The starting design is a 121-residue nanobody modelled against a bacterial MIP18 family-like domain-containing protein. All structures and binding effects here come from computation rather than measurement.

Target: MDLKDKVIERLKTVIDAETGMDVISMRLIKDLMITNESKVSFKFRPSSSVCPLVFPLAFKIQKAVKEIEEVKELKMVVTDHQMSEELNNLLRAD

Starting design: QVQLVESGGGLVQAGGSLRLSCAASGFTFKYRIVYWYRQAPGKEREWVAAILISTGSTRYADSVKGRFTISRDNAKNTVYLQMNSLKPEDTAVYYCNVLAFDRDGPPAYYWGQGTQVTVSA

This is the structural model for those sequences.
């Protein structure tokens, strides 16, 4: 299983609390790319532009991908949310 | 247990001011975000303002920028919404919403009961 498949399978375990559906099935993960067999990048576009539950969900997504051993670097960008700038700053600080 | 106490609503003439308070205590989480929402009769609930408690960073809906200010008093565990230059279209029930969370584990999510703001022409 290549790294892209591992990332997708891991993200299927991350559930949006509002819908009870995983973030892949909800199409919240955009532009997933793998470089150098170890560098993962994607956009996270929340289903709501205002709901604050995007914050814990974004942390769950980040943690799930970072737990994959082959992942050496993760670039995750939250888009289309009123607080996306603040959330992106929190995600980068980790 | 978390306690959330909302206050400050009332009747005011256009051009007047009100300050709403949201006292929220009992949290042990690293991060807290306080949102204000409002809902006028027959309309959908509208986001008004937000503050990320850890940094003090604030955001406002376009309809209230320059008139409303969200602020915090960490010693009192209280967030304020200062509403100036009030207009009749600001008439609504205002709700405080608190999300508390860490990087791990389940978040805690609370709504206030709402406080009525009425702005007369």
């Amino acid at each position: 299983m290549d790294l892209k498949d591992k990332v997708i399978e891991r993200l299927k375990t991350v559930i949006d609390a509002e819908t009870g559906m995983d973030v892949i099935s909800m199409r919240l993960i955009k532009d997933l790319m793998i470089t150098n067999e170890s560098k993962v990048s994607f956009k996270f576009r929340p289903s709501s532009s205002v709901c604050p539950l995007v914050f814990p969900l974004a942390f769950k997504i980040q943690k799930a991908v970072k737990e994959i051993e082959e992942v050496k670097e993760l670039k995750m960008v939250v888009t289309d949310h009123q607080m996306s700038e603040e959330l992106n700053n929190l995600l980068r600080a980790d | 247990q978390v306690q959330l106490v909302e206050s400050g609503g009332g009747l005011v003439q256009a051009g007047g001011s009100l300050r709403l308070s949201c006292a929220a205590s009992g949290f042990t989480f690293k991060y807290r975000i306080v949102y204000w929402y409002r809902q006028a009769p027959g309309k959908e609930r509208e986001w008004v303002a937000a503050i990320l408690i850890s940094t003090g960073s604030t955001r406002y809906a376009d309809s209230v920028k320059g008139r409303f200010t969200i602020s915090r008093d960490n010693a009192k565990n209280t967030v304020y919404l200062q509403m100036n230059s009030l207009k009749p279209e600001d008439t609504a029930v205002y709700y405080c919403n608190v999300l508390a969370f860490d990087r791990d584990g389940p978040p805690a999510y609370y709504w206030g009961q709402g406080t009525q703001v009425t702005v007369s022409a």

Numbering is sequential along each chain, not by an antibody scheme. The binder's CDR3 loop lies across the target's hydrophobic Pro52, Leu53, Phe55, Pro56 and Phe59, with CDR1 alongside, while CDR2 meets target Met83, Glu86 and Leu90. Each design edits the current lead, initially this starting binder.

Would p.Ile33Ser + p.Arg59Ala lose grip on the target? Binder Ile33 rests on target Phe55; binder Arg59 touches target Met83 and forms salt bridges with Glu85 and Glu86.

Result: Yes, its predicted grip loosens greatly. The binder sits differently, with Ser33 grazing target Phe55 and Ala59 meeting target Pro52. Lost hydrophobic bulk, lost charge pairing or both may be responsible.

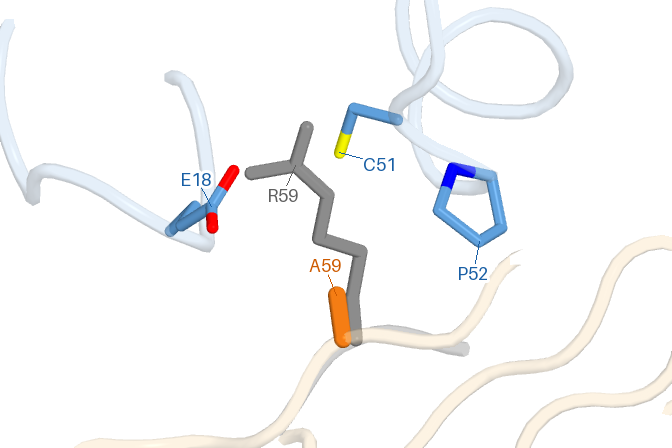
The p.Arg59Ala edit near target Glu18, Cys51 and Pro52, with the old binder overlaid on the new pose (old side chain gray, new orange, target blue). These views use one predicted model apiece and draw its polar contacts as dashes; the text goes by what most predictions agree on, which may be fewer bonds.

How does p.Tyr35Ile + p.Tyr109Arg alter recognition? Binder Tyr35 hydrogen-bonds to the target's Val50 backbone and touches Val50, Pro52 and Met83; binder Tyr109 covers target Pro52 and Leu53.

Result: Predicted recognition worsens. Both replacements touch only target Pro52, although binder Ile33 gains target Met83 and binder Pro107 gains Leu53. Aromatic rings probably cover this patch better.

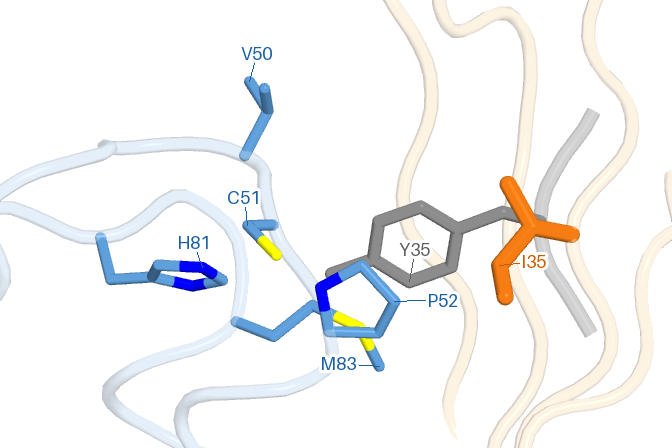
The p.Tyr35Ile edit beside target Val50, Pro52 and Met83.

What is the binding consequence of p.Ser57Phe + p.Phe101Ser? Binder Ser57 hydrogen-bonds to target Glu86, and binder Phe101 lies against target Phe55, Pro56 and Phe59.

Result: Greatly reduced predicted binding, with no reliable placement on the target. One edit removes a hydrogen-bonding hydroxyl and the other a ring from a hydrophobic surface; either could be costly.

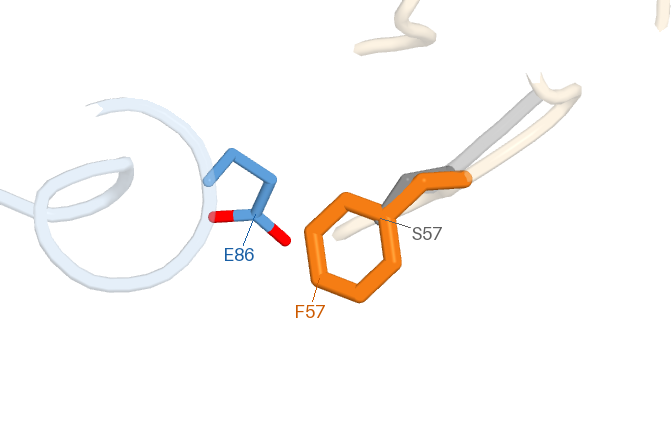
The p.Ser57Phe edit near target Glu86, overlaid on the lead's pose.

Does p.Asp104Leu + p.Tyr109His reduce affinity? Binder Asp104 forms a salt bridge with target Lys63, while binder Tyr109 contacts target Pro52 and Leu53.

Result: Yes, predicted affinity falls sharply, and the binder's position becomes uncertain. Leucine cannot pair with lysine's charge, and histidine is smaller and more polar than tyrosine, so both are plausible causes.

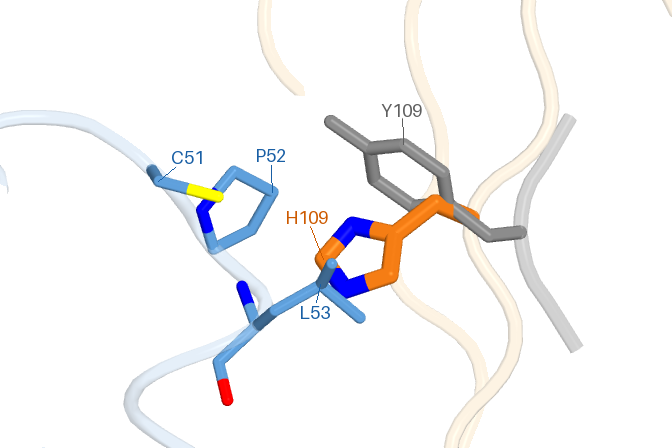
The p.Tyr109His edit near target Cys51, Pro52 and Leu53, overlaid on the lead's pose.

Does binding get worse or better with p.Ile33Glu + p.Ser57Ile? Binder Ile33 touches target Phe55, and binder Ser57 bonds to target Glu86.

Result: Much worse, the prediction suggests, with no convincing arrangement of the pair. The edits may mismatch both surfaces, offering charge to an aromatic ring and hydrocarbon to a carboxylate.

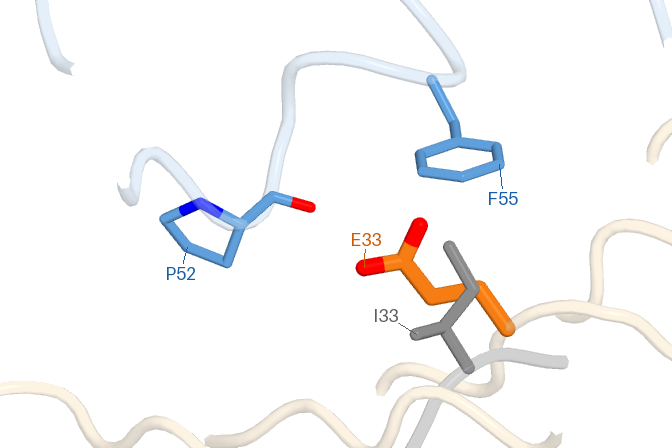
The p.Ile33Glu edit beside target Pro52 and Phe55.

Would p.Ser57Asn + p.Arg103Tyr loosen the binder's grip? Besides binder Ser57's bond to target Glu86, this involves binder Arg103, which touches target Phe59, hydrogen-bonds to the Leu90 backbone and pairs with Asp94.

Result: Yes, the modelled grip loosens greatly, leaving no dependable pose. Tyrosine gives up arginine's charge, and asparagine may lack serine's bonding geometry.

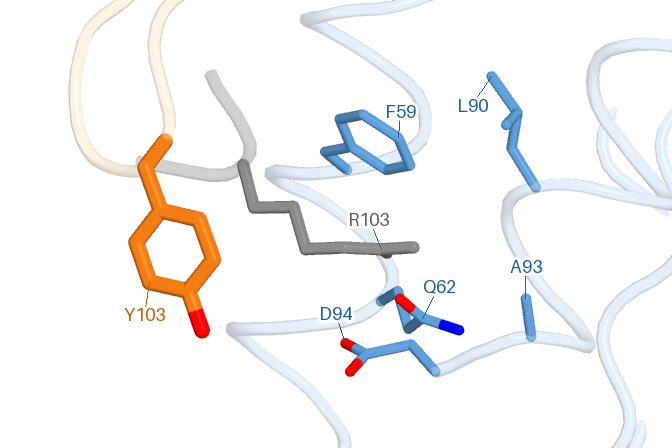
The p.Arg103Tyr edit near target Phe59, Leu90 and Asp94, overlaid on the lead's pose.

How does recognition change with p.Leu52Val + p.Ser57Arg? Binder Leu52 leans on target Glu86 and Leu90, near binder Ser57's bond to Glu86.

Result: Predicted recognition worsens sharply, and the docking is unresolved. Arginine could in principle pair with glutamate, but it may be too large here, or valine too short.

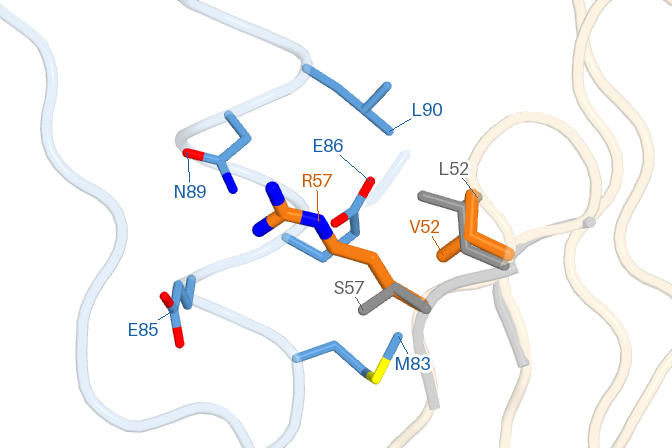
The p.Leu52Val + p.Ser57Arg edits near target Glu85, Glu86 and Leu90.

What does p.Leu52Ser alone do to binding? It replaces the binder leucine resting against target Glu86 and Leu90.

Result: Greatly reduced predicted binding, without a trustworthy pose. This single edit shows that the position matters, probably because leucine's nonpolar bulk fills space that serine leaves empty.

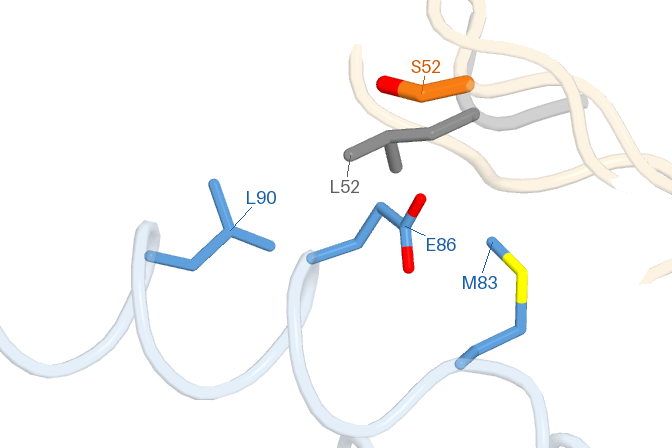
The p.Leu52Ser edit near target Met83, Glu86 and Leu90, overlaid on the lead's pose.

Does p.Thr55Gln lower affinity? Binder Thr55, in CDR2, makes no consistent contact with the target.

Result: No, predicted affinity stays about the same, and the edit is not kept. The longer Gln55 only brushes target Glu86, Asn89 and Leu90, apparently too lightly to help.

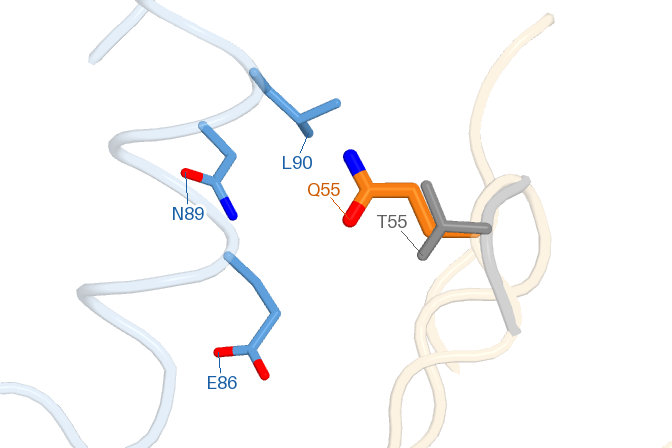
The p.Thr55Gln edit beside target Glu86, Asn89 and Leu90.

Is binding worse or better with p.Ser57Tyr alone? The binder's serine sits against target Glu86 and hydrogen-bonds to it.

Result: Much worse in the prediction, with no clear binding position. Tyrosine also carries a hydroxyl, but on a long, bulky ring, so the site probably needs that group on a small side chain.

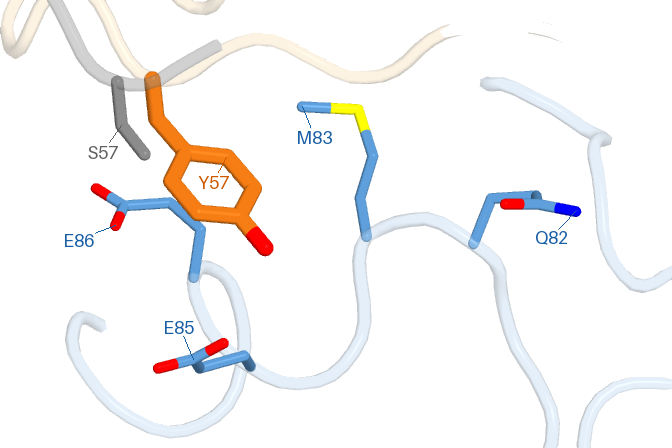
The p.Ser57Tyr edit near target Gln82, Met83, Glu85 and Glu86.

Would p.Phe29Tyr + p.Gly105Val lose grip? Neither binder Phe29, in CDR1, nor binder Gly105, in CDR3, touches the target consistently.

Result: No, its predicted grip tightens, and it becomes the current lead. The new residues also lack lasting contacts, though binder Phe101 now reaches target Leu90. A change in loop shape is possible, but the contacts do not reveal which edit helps or how.

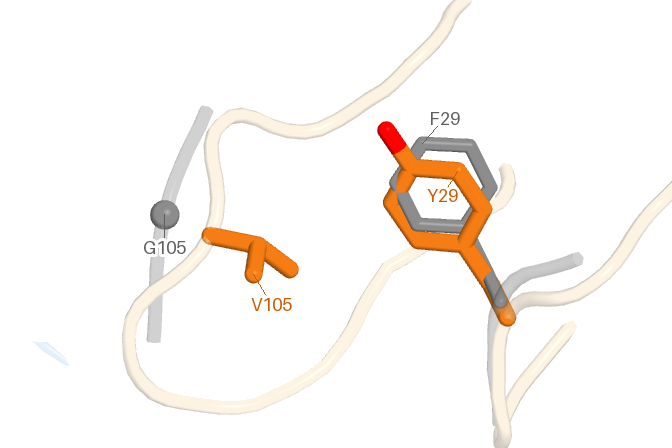
The p.Phe29Tyr + p.Gly105Val edits, with no target residue close enough to draw.

How does p.Val34Ile + p.Leu99Phe affect recognition? Binder Val34 has no regular target contact, while binder Leu99 nestles against target Pro52, Leu53 and Pro56.

Result: Predicted recognition improves, and both edits join the current lead. Binder Phe99 keeps the same partners, and Ile34 stays off the interface. Binder Tyr35 and Trp47 lose target Val50, including Tyr35's hydrogen bond. A broader ring may suit the two prolines, though Ile34 could contribute indirectly.

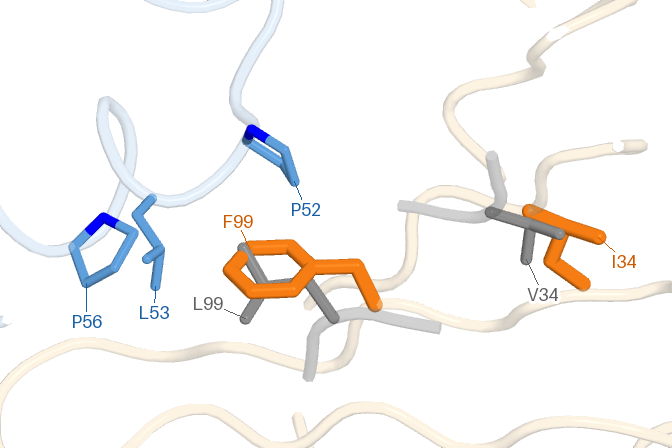
The p.Val34Ile + p.Leu99Phe edits, with target Pro52, Leu53 and Pro56.

What follows for binding from p.Leu52Val + p.Ser57Asp? In the current lead, binder Leu52 and Ser57 both touch target Glu86, the serine with a hydrogen bond.

Result: Greatly reduced predicted binding, and no credible pose emerges. Aspartate probably repels the target's glutamate, while valine again shortens a side chain whose bulk seems useful.

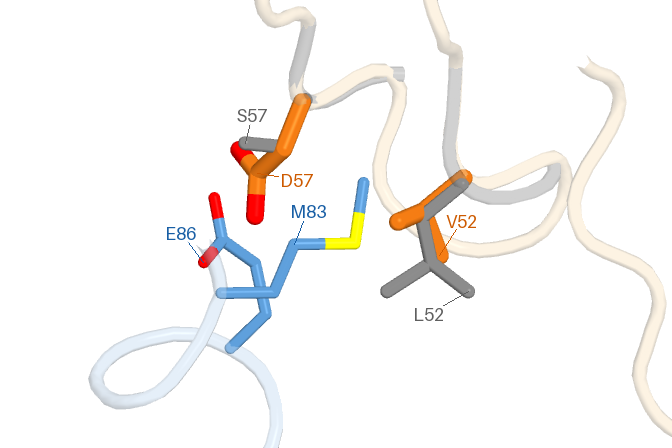
The p.Leu52Val + p.Ser57Asp edits near target Met83 and Glu86, overlaid on the lead's pose.

Does p.Phe99Leu + p.Tyr109Gln reduce affinity? Binder Phe99 covers target Pro52, Leu53 and Pro56, and binder Tyr109 now contacts only Pro52.

Result: Yes, predicted affinity drops. Leu99 misses target Pro56, and Gln109 merely skims Pro52 and Leu53. Elsewhere, the binder regains target Val50, trades one Met83 contact for another and loses a backbone bond to Gln82. Aromatic cover again seems favored, although the edits cannot be separated.

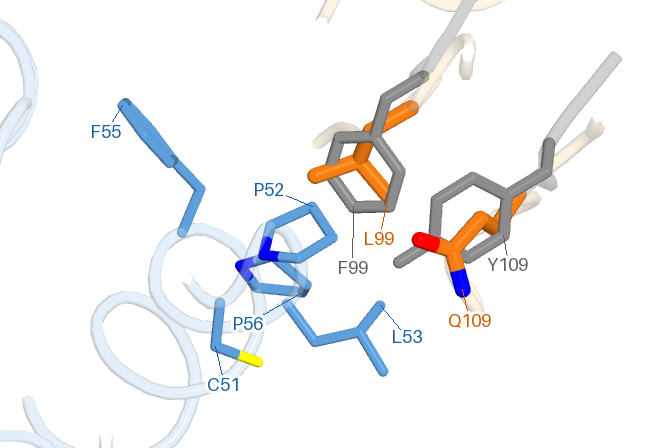
The p.Phe99Leu + p.Tyr109Gln edits beside target Pro52, Leu53 and Pro56.

Does p.Phe101Ile + p.Asp102Thr make binding worse or better? Binder Phe101 contacts target Phe55, Phe59 and Leu90, whereas binder Asp102 only grazes Phe59.

Result: Much worse, as modelled, with the binder's placement in doubt. Neither isoleucine nor the earlier serine supplies a ring at position 101, a plausible explanation, though each comes with another edit.

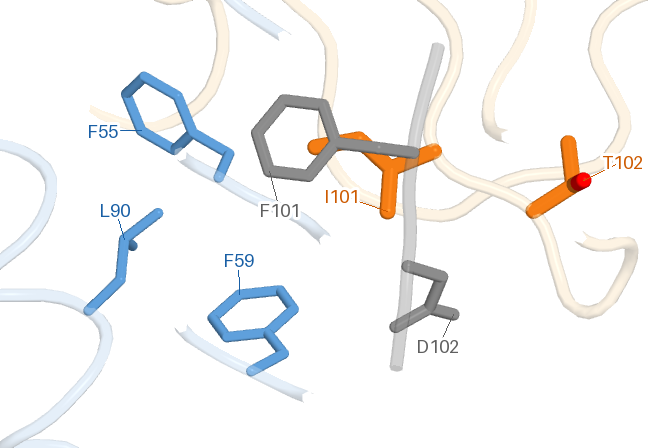
The p.Phe101Ile + p.Asp102Thr edits near target Phe55, Phe59 and Leu90, overlaid on the lead's pose.

Would p.Thr55Gln loosen the grip of the current lead? Binder Thr55 still has no stable target contact.

Result: No, the predicted grip tightens, and the edit is kept. Binder Gln55 now lies against target Glu86 and Asn89, hydrogen-bonding to Asn89 and the Glu86 backbone, while binder Arg59 loses target Met83. The same edit was neutral earlier, so the intervening edits may position its amide better.

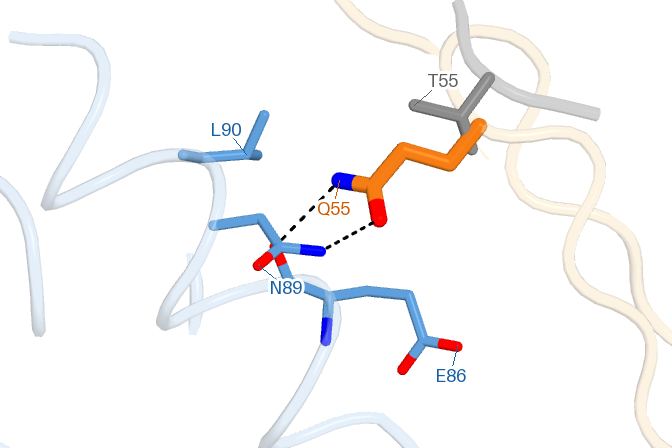
The p.Thr55Gln edit with target Glu86, Asn89 and Leu90.

The best design overall is p.Phe29Tyr + p.Val34Ile + p.Thr55Gln + p.Leu99Phe + p.Gly105Val. It is predicted to bind far better than the start, with a confidently modelled interface.

Final design: QVQLVESGGGLVQAGGSLRLSCAASGFTYKYRIIYWYRQAPGKEREWVAAILISQGSTRYADSVKGRFTISRDNAKNTVYLQMNSLKPEDTAVYYCNVFAFDRDVPPAYYWGQGTQVTVSA

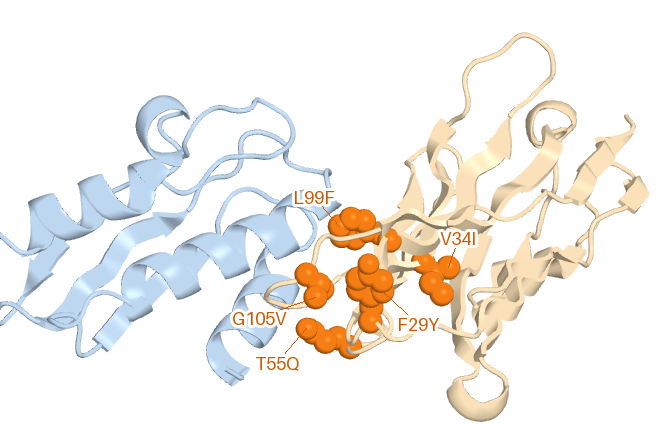
The final complex, target pale blue and binder pale orange, with side chains that differ from the start as orange spheres.

The predictions favor aromatic cover for the target's hydrophobic patch: binder Phe99 and Tyr109 at target Pro52, and binder Phe101 against target Phe55, Phe59 and Leu90. Binder Tyr31, Ile33 and Tyr35 extend that cover. Around target Glu86, they favor nonpolar bulk at binder Leu52, a small hydroxyl at Ser57 and, in the improved background, an amide at Gln55 that also reaches target Asn89.

The favored design also keeps binder Arg59 paired with target Glu86, binder Asp104 with target Lys63, and binder Arg103 hydrogen-bonded to target Gln62. Binder Tyr29, Ile34 and Val105 accompany predicted gains without steady contacts. The clearest things to avoid, each tested alone, are a small polar residue at binder position 52 and a bulky ring at 57. Paired edits also argue against removing salt bridges or putting smaller or charged side chains on the hydrophobic patch.